# Designing a minibinder for a Parvibaculum formyltransferase family protein

The target is a formyltransferase family protein from Parvibaculum sp.

Target sequence: MFDKLVLLADEAEQTYLSRSLTRWNGDLDIIPVATGPSLTRLAPNVLARARLIAFATPVVVPAPILDALGYGAYNFHPGPPEYRGWYPHCFAVYENAAHFGVTAHAMARRVDSGPIVGLERFDIPPGSDAGALGEQVYAALLALFARLAQPLAAEAGLLPHMSAQWGPRITTRRDFAAMCRISFDMRPEEIRRRIRAFGSGDGISRPGLELHGHHFTYAAQG

Starting binder: MVSRRDFALEDFLDFDAFADIDEDLFEAYLDAYFRRALRYLSSRFNGSGDDDDDDDDDDAEEARERMERQKERVLERFREFRRRRR

All structures and outcomes here are computed predictions, not laboratory measurements.

## Trial 1: F12H+D22E+Y29F+R39S

Q: Binder Phe12 rests against target Phe122, Gln136, Ala139 and Ala140, while Asp22 grazes target Arg23. Binder Tyr29 contacts target Tyr16, Leu142 and Ala143 and hydrogen-bonds to the Ala139 backbone, and Arg39 pairs with target Asp10. What does F12H+D22E+Y29F+R39S do?

A: Predicted affinity is lower. Glu22 gains a salt bridge to target Arg23, but His12 trades its patch for target Pro125, Phe29 loses the hydrogen bond and Ser39 loses the charge pair. The losses probably outweigh the gains, and the starting design stays.

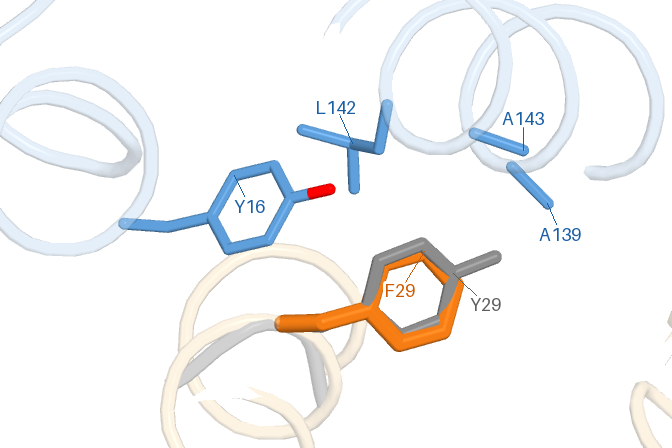
Y29F beside target Tyr16, Ala139, Leu142 and Ala143, with the old side chain gray, the new one orange and the target blue. Dashes in these pictures mark polar contacts in a single prediction; the discussion ignores those that don't recur across predictions.

## Trial 2: S3R+A28L

Q: Binder Ser3, in a loop, brushes target Gly127, and Ala28, in the first helix, touches target Tyr16. How does S3R+A28L fare?

A: Predicted binding is stronger, and this becomes the running best. Arg3 makes no lasting contact, whereas Leu28 spans target Thr15, Tyr16 and Arg19. The larger hydrophobic side chain likely covers surface that alanine cannot reach, though neither change is tested alone.

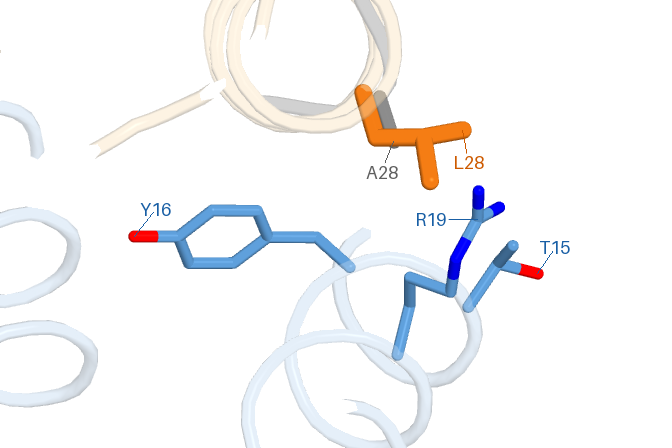
A28L with target Thr15, Tyr16 and Arg19.

## Trial 3: R4M+D6E+L25I+R35H

Q: Binder Arg4 skims target Asp129, and Asp6 is free. Binder Leu25 lies against target Tyr16, Arg19, Ser20 and Arg23, and Arg35 touches target Ala12 and hydrogen-bonds to its backbone. What follows from R4M+D6E+L25I+R35H?

A: The calculation disfavors it. Met4 and Glu6 hold nothing, Ile25 misses target Ser20, and His35 drops the hydrogen bond. New salt bridges from binder Asp22 and Asp24 apparently cannot offset the looser fit.

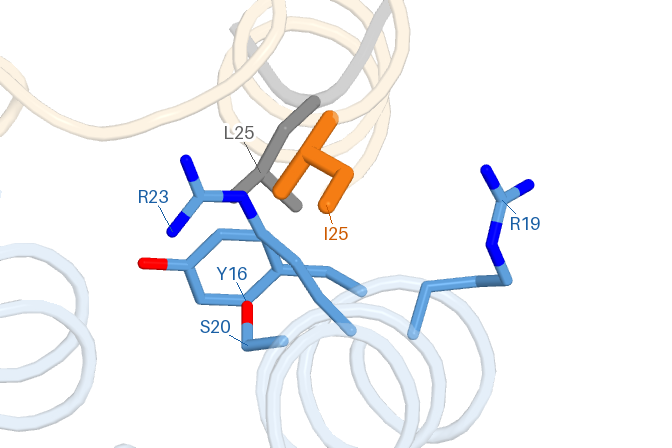
L25I with target Tyr16, Arg19, Ser20 and Arg23.

## Trial 4: L25M+Y29H

Q: Binder Leu25 and Tyr29, a helical turn apart, share target Tyr16, and Tyr29 also reaches target Ala139, Leu142 and Ala143. How does the interface take L25M+Y29H?

A: Predicted affinity is far lower, and the binder cannot be placed reliably. Histidine is smaller and more polar than tyrosine, and methionine more flexible than leucine, so either could unsettle this hydrophobic cluster.

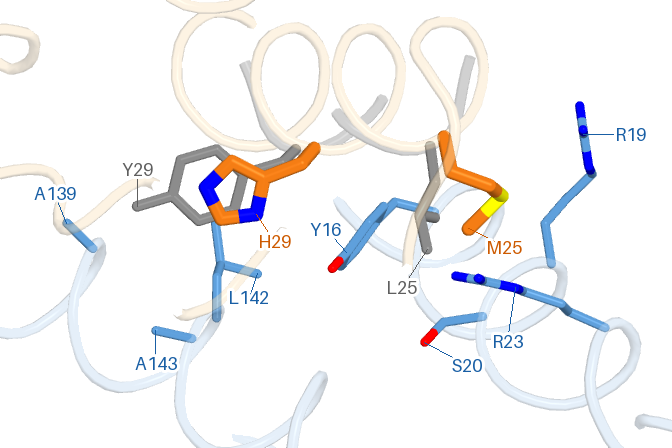
L25M+Y29H with target Tyr16, Arg19, Ser20, Arg23, Ala139, Leu142 and Ala143.

## Trial 5: F18Y+Y29F

Q: Binder Phe18, in a loop, touches target Ala143, as does Tyr29, which also bonds to the target's Ala139 backbone. F18Y+Y29F adds one hydroxyl and removes another. Does that matter?

A: Predicted binding is weaker. Tyr18 keeps its contact, but Phe29 loses both target Ala143 and the hydrogen bond, as in trial 1. This suggests that the Tyr29 hydroxyl helps, although Tyr18 may carry its own cost.

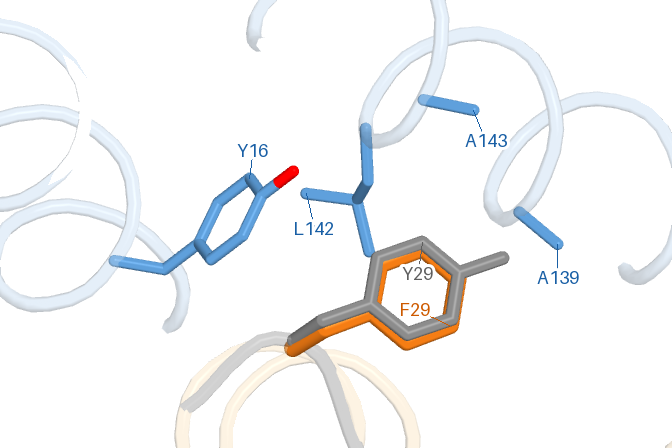
Y29F with target Tyr16, Ala139, Leu142 and Ala143.

## Trial 6: F7W+R39Y

Q: Binder Phe7 lies along a target helix at Ala132, Glu135, Gln136 and Ala139, and Arg39 forms a salt bridge with target Asp10. What is the effect of F7W+R39Y?

A: It is expected to reduce affinity. Trp7 only grazes target Glu135, perhaps because its larger ring fits poorly, and uncharged Tyr39 finds no steady partner.

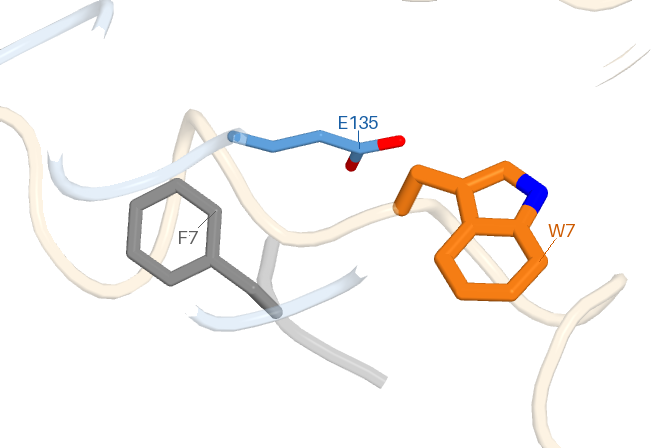
F7W near target Glu135, with the old binder overlaid on the new pose.

## Trial 7: E10D+R36H+R39K+E72K

Q: Binder Glu10 and Glu72 have no regular target partners. Binder Arg36 pairs with target Glu13 and leans on Tyr138, while Arg39 pairs with target Asp10. Where does E10D+R36H+R39K+E72K lead?

A: Predicted affinity is about the same, and the running best stays. Both salt bridges go, though His36 keeps target Tyr138, and binder Asp10 and Lys72 stay free. Binder Tyr40 gains contact with target Gly131 and a hydrogen bond to Ser200. That may compensate, or the bridges may contribute little.

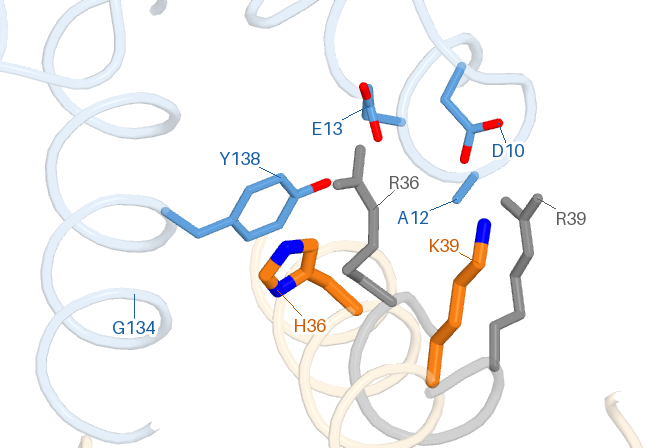
R36H+R39K with target Asp10, Ala12, Glu13, Gly134 and Tyr138.

## Trial 8: F12L+Y33K

Q: Binder Phe12 covers target Phe122, Gln136, Ala139 and Ala140, and Tyr33, in the first helix, sits against target Glu135 and Ala139. What happens with F12L+Y33K?

A: The calculation strongly disfavors the pair and finds no dependable binding arrangement. Lysine could in principle pair with target Glu135, but removing both rings probably sacrifices too much packing around Ala139.

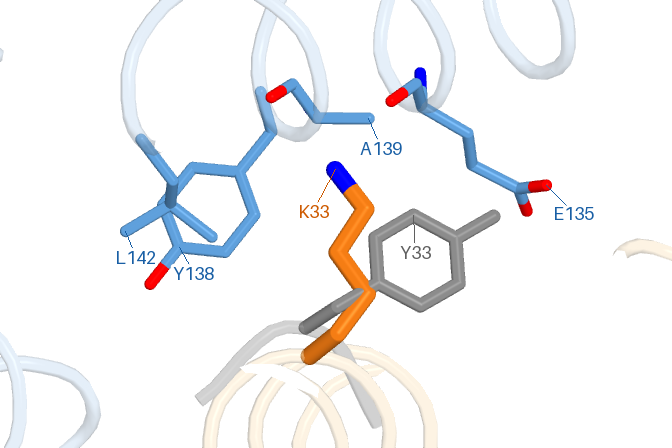
Y33K with target Glu135, Tyr138, Ala139 and Leu142, the variant overlaid on the earlier pose.

## Trial 9: Y33M+Y40R

Q: Binder Tyr33 contacts target Glu135 and Ala139, while Tyr40 just reaches target Ser200. How does Y33M+Y40R compare?

A: Predicted binding is much weaker. Arg40 forms salt bridges with target Glu135 and Asp202, and Met33 meets target Tyr138, Ala139 and Leu142. However, the binder shifts, and its Phe7 and Phe12 lose some contacts. The Tyr33 ring may help hold it in position.

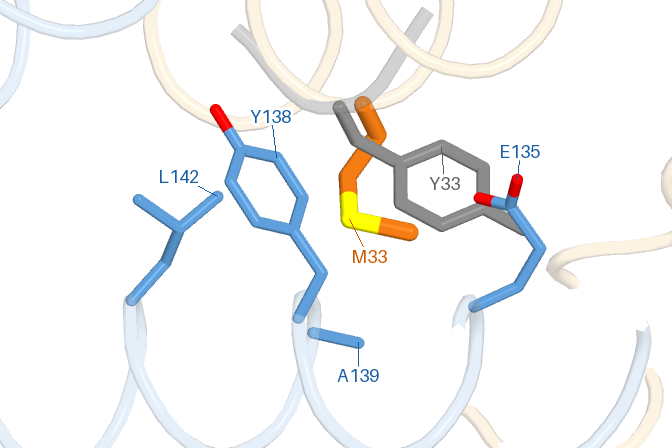
Y33M with target Glu135, Tyr138, Ala139 and Leu142.

## Trial 10: L25E+A32V

Q: Binder Leu25 nestles among target Tyr16, Arg19, Ser20 and Arg23, and Ala32 sits against target Glu13 and Leu142. What comes of L25E+A32V?

A: Predicted affinity is much lower, with no trustworthy model of the complex. Glutamate may suit the nearby arginines in charge, yet it lacks leucine's hydrophobic surface. Branched valine may also crowd the space that alanine fills.

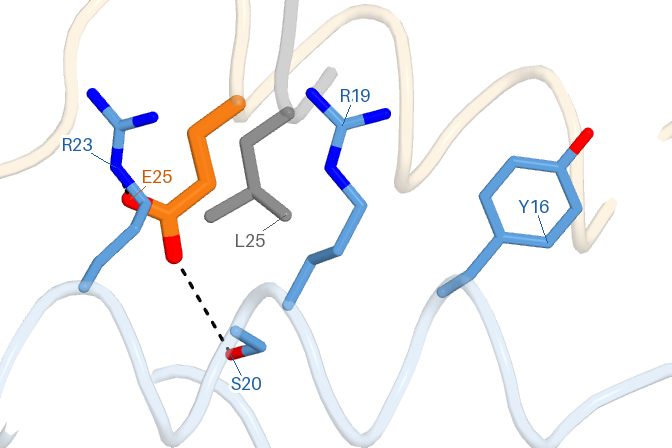
L25E with target Tyr16, Arg19, Ser20 and Arg23.

## Trial 11: R5Q+L28E+Y33M+R39F

Q: Binder Arg5 touches target Gly127, and Leu28 covers target Thr15, Tyr16 and Arg19. Binder Tyr33 meets target Glu135 and Ala139, and Arg39 pairs with target Asp10. What does R5Q+L28E+Y33M+R39F bring?

A: It is expected to reduce affinity sharply. The binder docks differently, with Met33 against target Glu13, Tyr16, Tyr138 and Leu142. Glu28 and Phe39 disengage, and Gln5 only brushes target Pro125. Lost packing at 28 and 33 is a plausible cause.

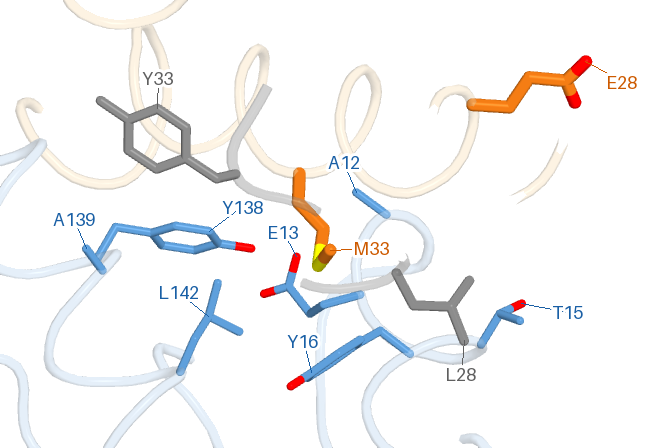
L28E+Y33M with target Ala12, Glu13, Thr15, Tyr16, Tyr138, Ala139 and Leu142.

## Trial 12: F18D+A32R

Q: Binder Phe18 rests on target Ala143, and Ala32 faces target Glu13 and Leu142. How do the charges of F18D+A32R fare?

A: Predicted binding is far weaker, and the binder's placement becomes uncertain. Aspartate is a poor partner for a nonpolar alanine, and arginine is probably too bulky at 32, even with target Glu13 nearby.

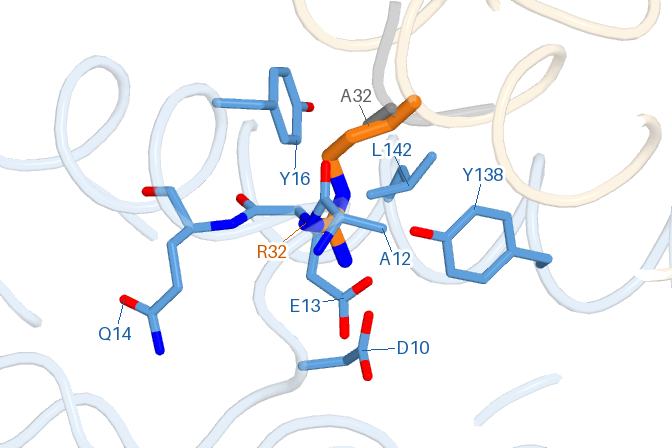
A32R with target Asp10, Ala12, Glu13, Gln14, Tyr16, Tyr138 and Leu142, the variant overlaid on the earlier pose.

## Trial 13: A32S+Y33G

Q: Binder Ala32 contacts target Glu13 and Leu142, and its neighbor Tyr33 contacts target Glu135 and Ala139. What results from A32S+Y33G?

A: The calculation heavily disfavors it. The binder adopts another orientation, with Ser32 against target Tyr138 and Gly33 making no consistent contact. Glycine removes the ring and tends to destabilize helices, and either effect could contribute.

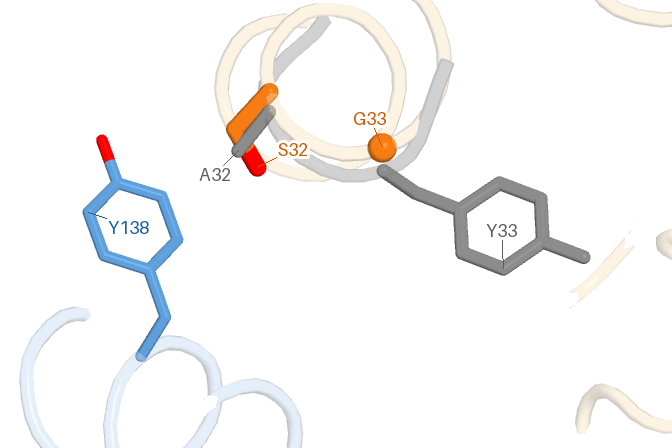
A32S+Y33G near target Tyr138, with the old binder overlaid on the new pose.

## Trial 14: R5D+I21E+R35S+Y40R

Q: Binder Arg5 touches target Gly127, and Arg35 bonds to the target's Ala12 backbone. Binder Ile21 grazes target Arg23 and Ala146, and Tyr40 grazes target Ser200. What does R5D+I21E+R35S+Y40R do?

A: Predicted affinity is lower. Arg40 pairs with target Glu135 and Glu21 keeps its light contacts, but Asp5 lets go, Ser35 loses the hydrogen bond and the binder shifts. Removing arginines near this acidic surface may cost more than the new bridge returns.

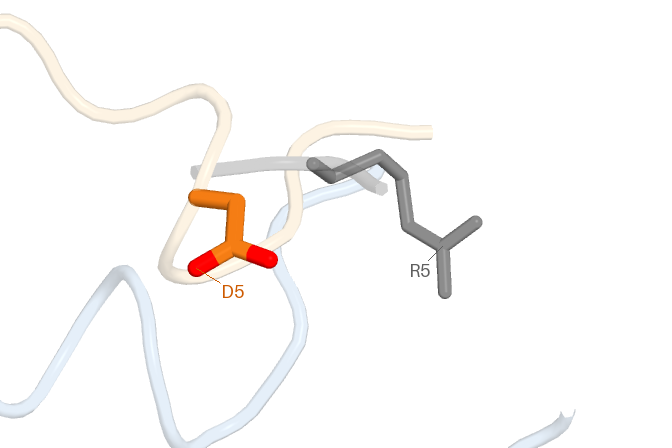
R5D, with the old binder overlaid on the new pose and no target residue close enough to draw.

## Trial 15: A37K+Y40R+S48N+D59A

Q: Binder Ala37, Ser48 and Asp59 make no sustained target contact, and Tyr40 lightly touches target Ser200. How does A37K+Y40R+S48N+D59A turn out?

A: It is expected to enhance affinity and becomes the running best. Lys37 and Arg40, on successive helical turns, both lie against target Glu135 and form salt bridges with it, while Asn48 and Ala59 stay uninvolved. The added positive charge likely helps. Y40R also appears in the disfavored trials 9 and 14, so it may need Lys37 or an otherwise intact interface.

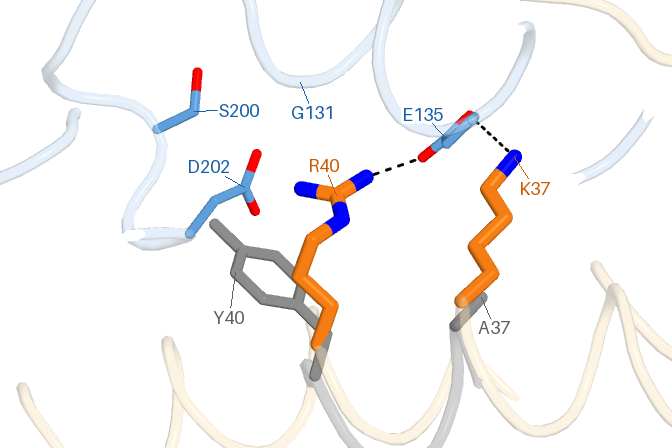
A37K+Y40R with target Gly131, Glu135, Ser200 and Asp202.

## Trial 16: F18Y+L25E

Q: Binder Phe18 contacts target Ala143, and Leu25 contacts target Tyr16, Arg19, Ser20 and Arg23. What happens when the new running best takes F18Y+L25E?

A: Predicted binding is much weaker, and no reliable complex emerges. F18Y accompanies a milder decline in trial 5, so suspicion falls mainly on replacing hydrophobic Leu25 with a charge.

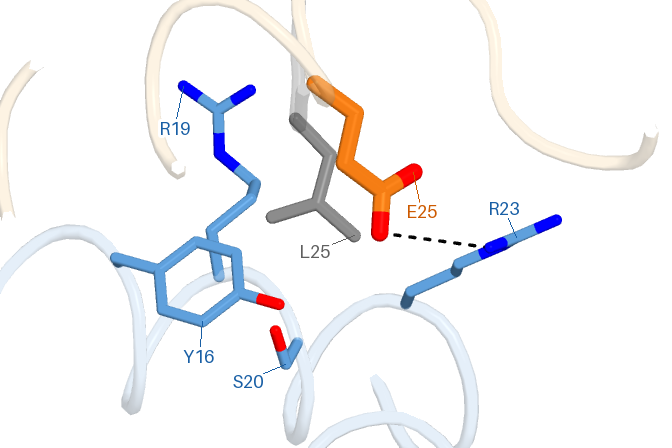
L25E with target Tyr16, Arg19, Ser20 and Arg23.

## Trial 17: R5N+L25E

Q: Binder Arg5 now skims target Pro125, Pro126 and Ala132, while Leu25 sits against target Tyr16, Arg19, Ser20 and Arg23. What is the outcome of R5N+L25E?

A: Predicted affinity is far lower, and the running best stays. Asn5 brushes target Gly127 and Asp129. Glu25 touches target Arg19, hydrogen-bonds to Ser20 and pairs with Arg23, but leaves Tyr16. These polar contacts apparently cannot replace leucine's packing.

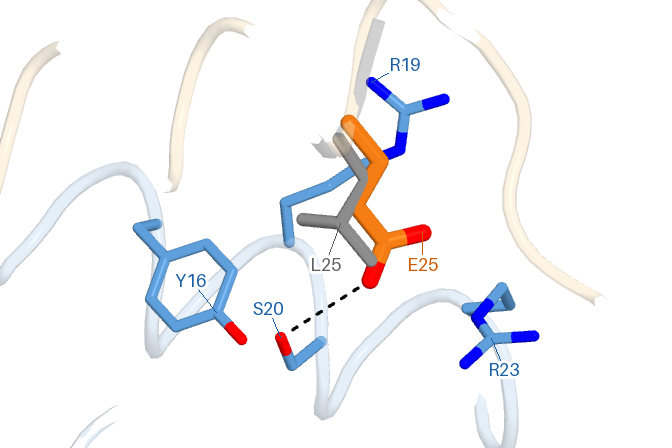
L25E with target Tyr16, Arg19, Ser20 and Arg23.

## The final design

The best design overall comes from trial 15. It carries S3R+A28L+A37K+Y40R+S48N+D59A, and its predicted binding is stronger than the starting design's.

Final binder: MVRRRDFALEDFLDFDAFADIDEDLFELYLDAYFRRKLRRLSSRFNGNGDDDDDDDDDAAEEARERMERQKERVLERFREFRRRRR

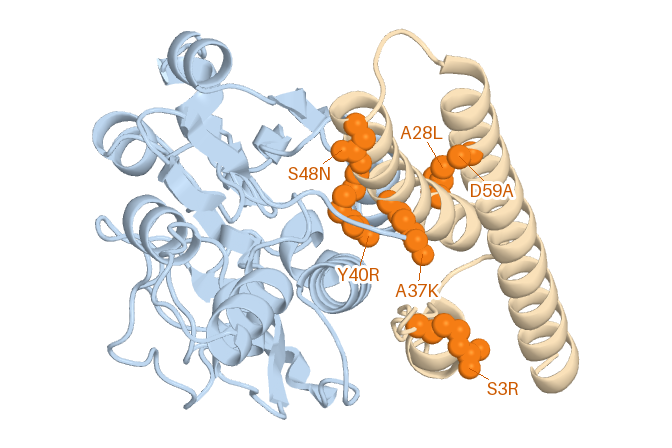
The final complex, with the target pale blue, the binder pale orange and side chains that differ from the start as orange spheres.

## What this target wants

The predictions favor a hydrophobic face on the binder's first helix, though every trial combines changes, so individual roles are inferred. Binder Leu25 and Leu28 cover the area around target Tyr16 and Arg19. Binder Tyr29 supplies a ring and a hydrogen bond to the target's Ala139 backbone, small Ala32 fits against target Leu142, and aromatic Tyr33 covers target Glu135 and Ala139. From the binder's loop, Phe7, Phe12 and Phe18 extend the packing between target Ala132 and Ala143.

Beside this core, the calculation favors Lys37 and Arg40 facing target Glu135. Binder Arg35 hydrogen-bonds to the target's Ala12 backbone, while the salt bridges from Arg36 and Arg39 look more negotiable.

The predictions disfavor designs with acidic residues at binder positions 18, 25 or 28, more bulk at 7 or 32, or replacements for Phe12, Tyr29 or Tyr33. They favor new salt bridges only when the hydrophobic packing is preserved.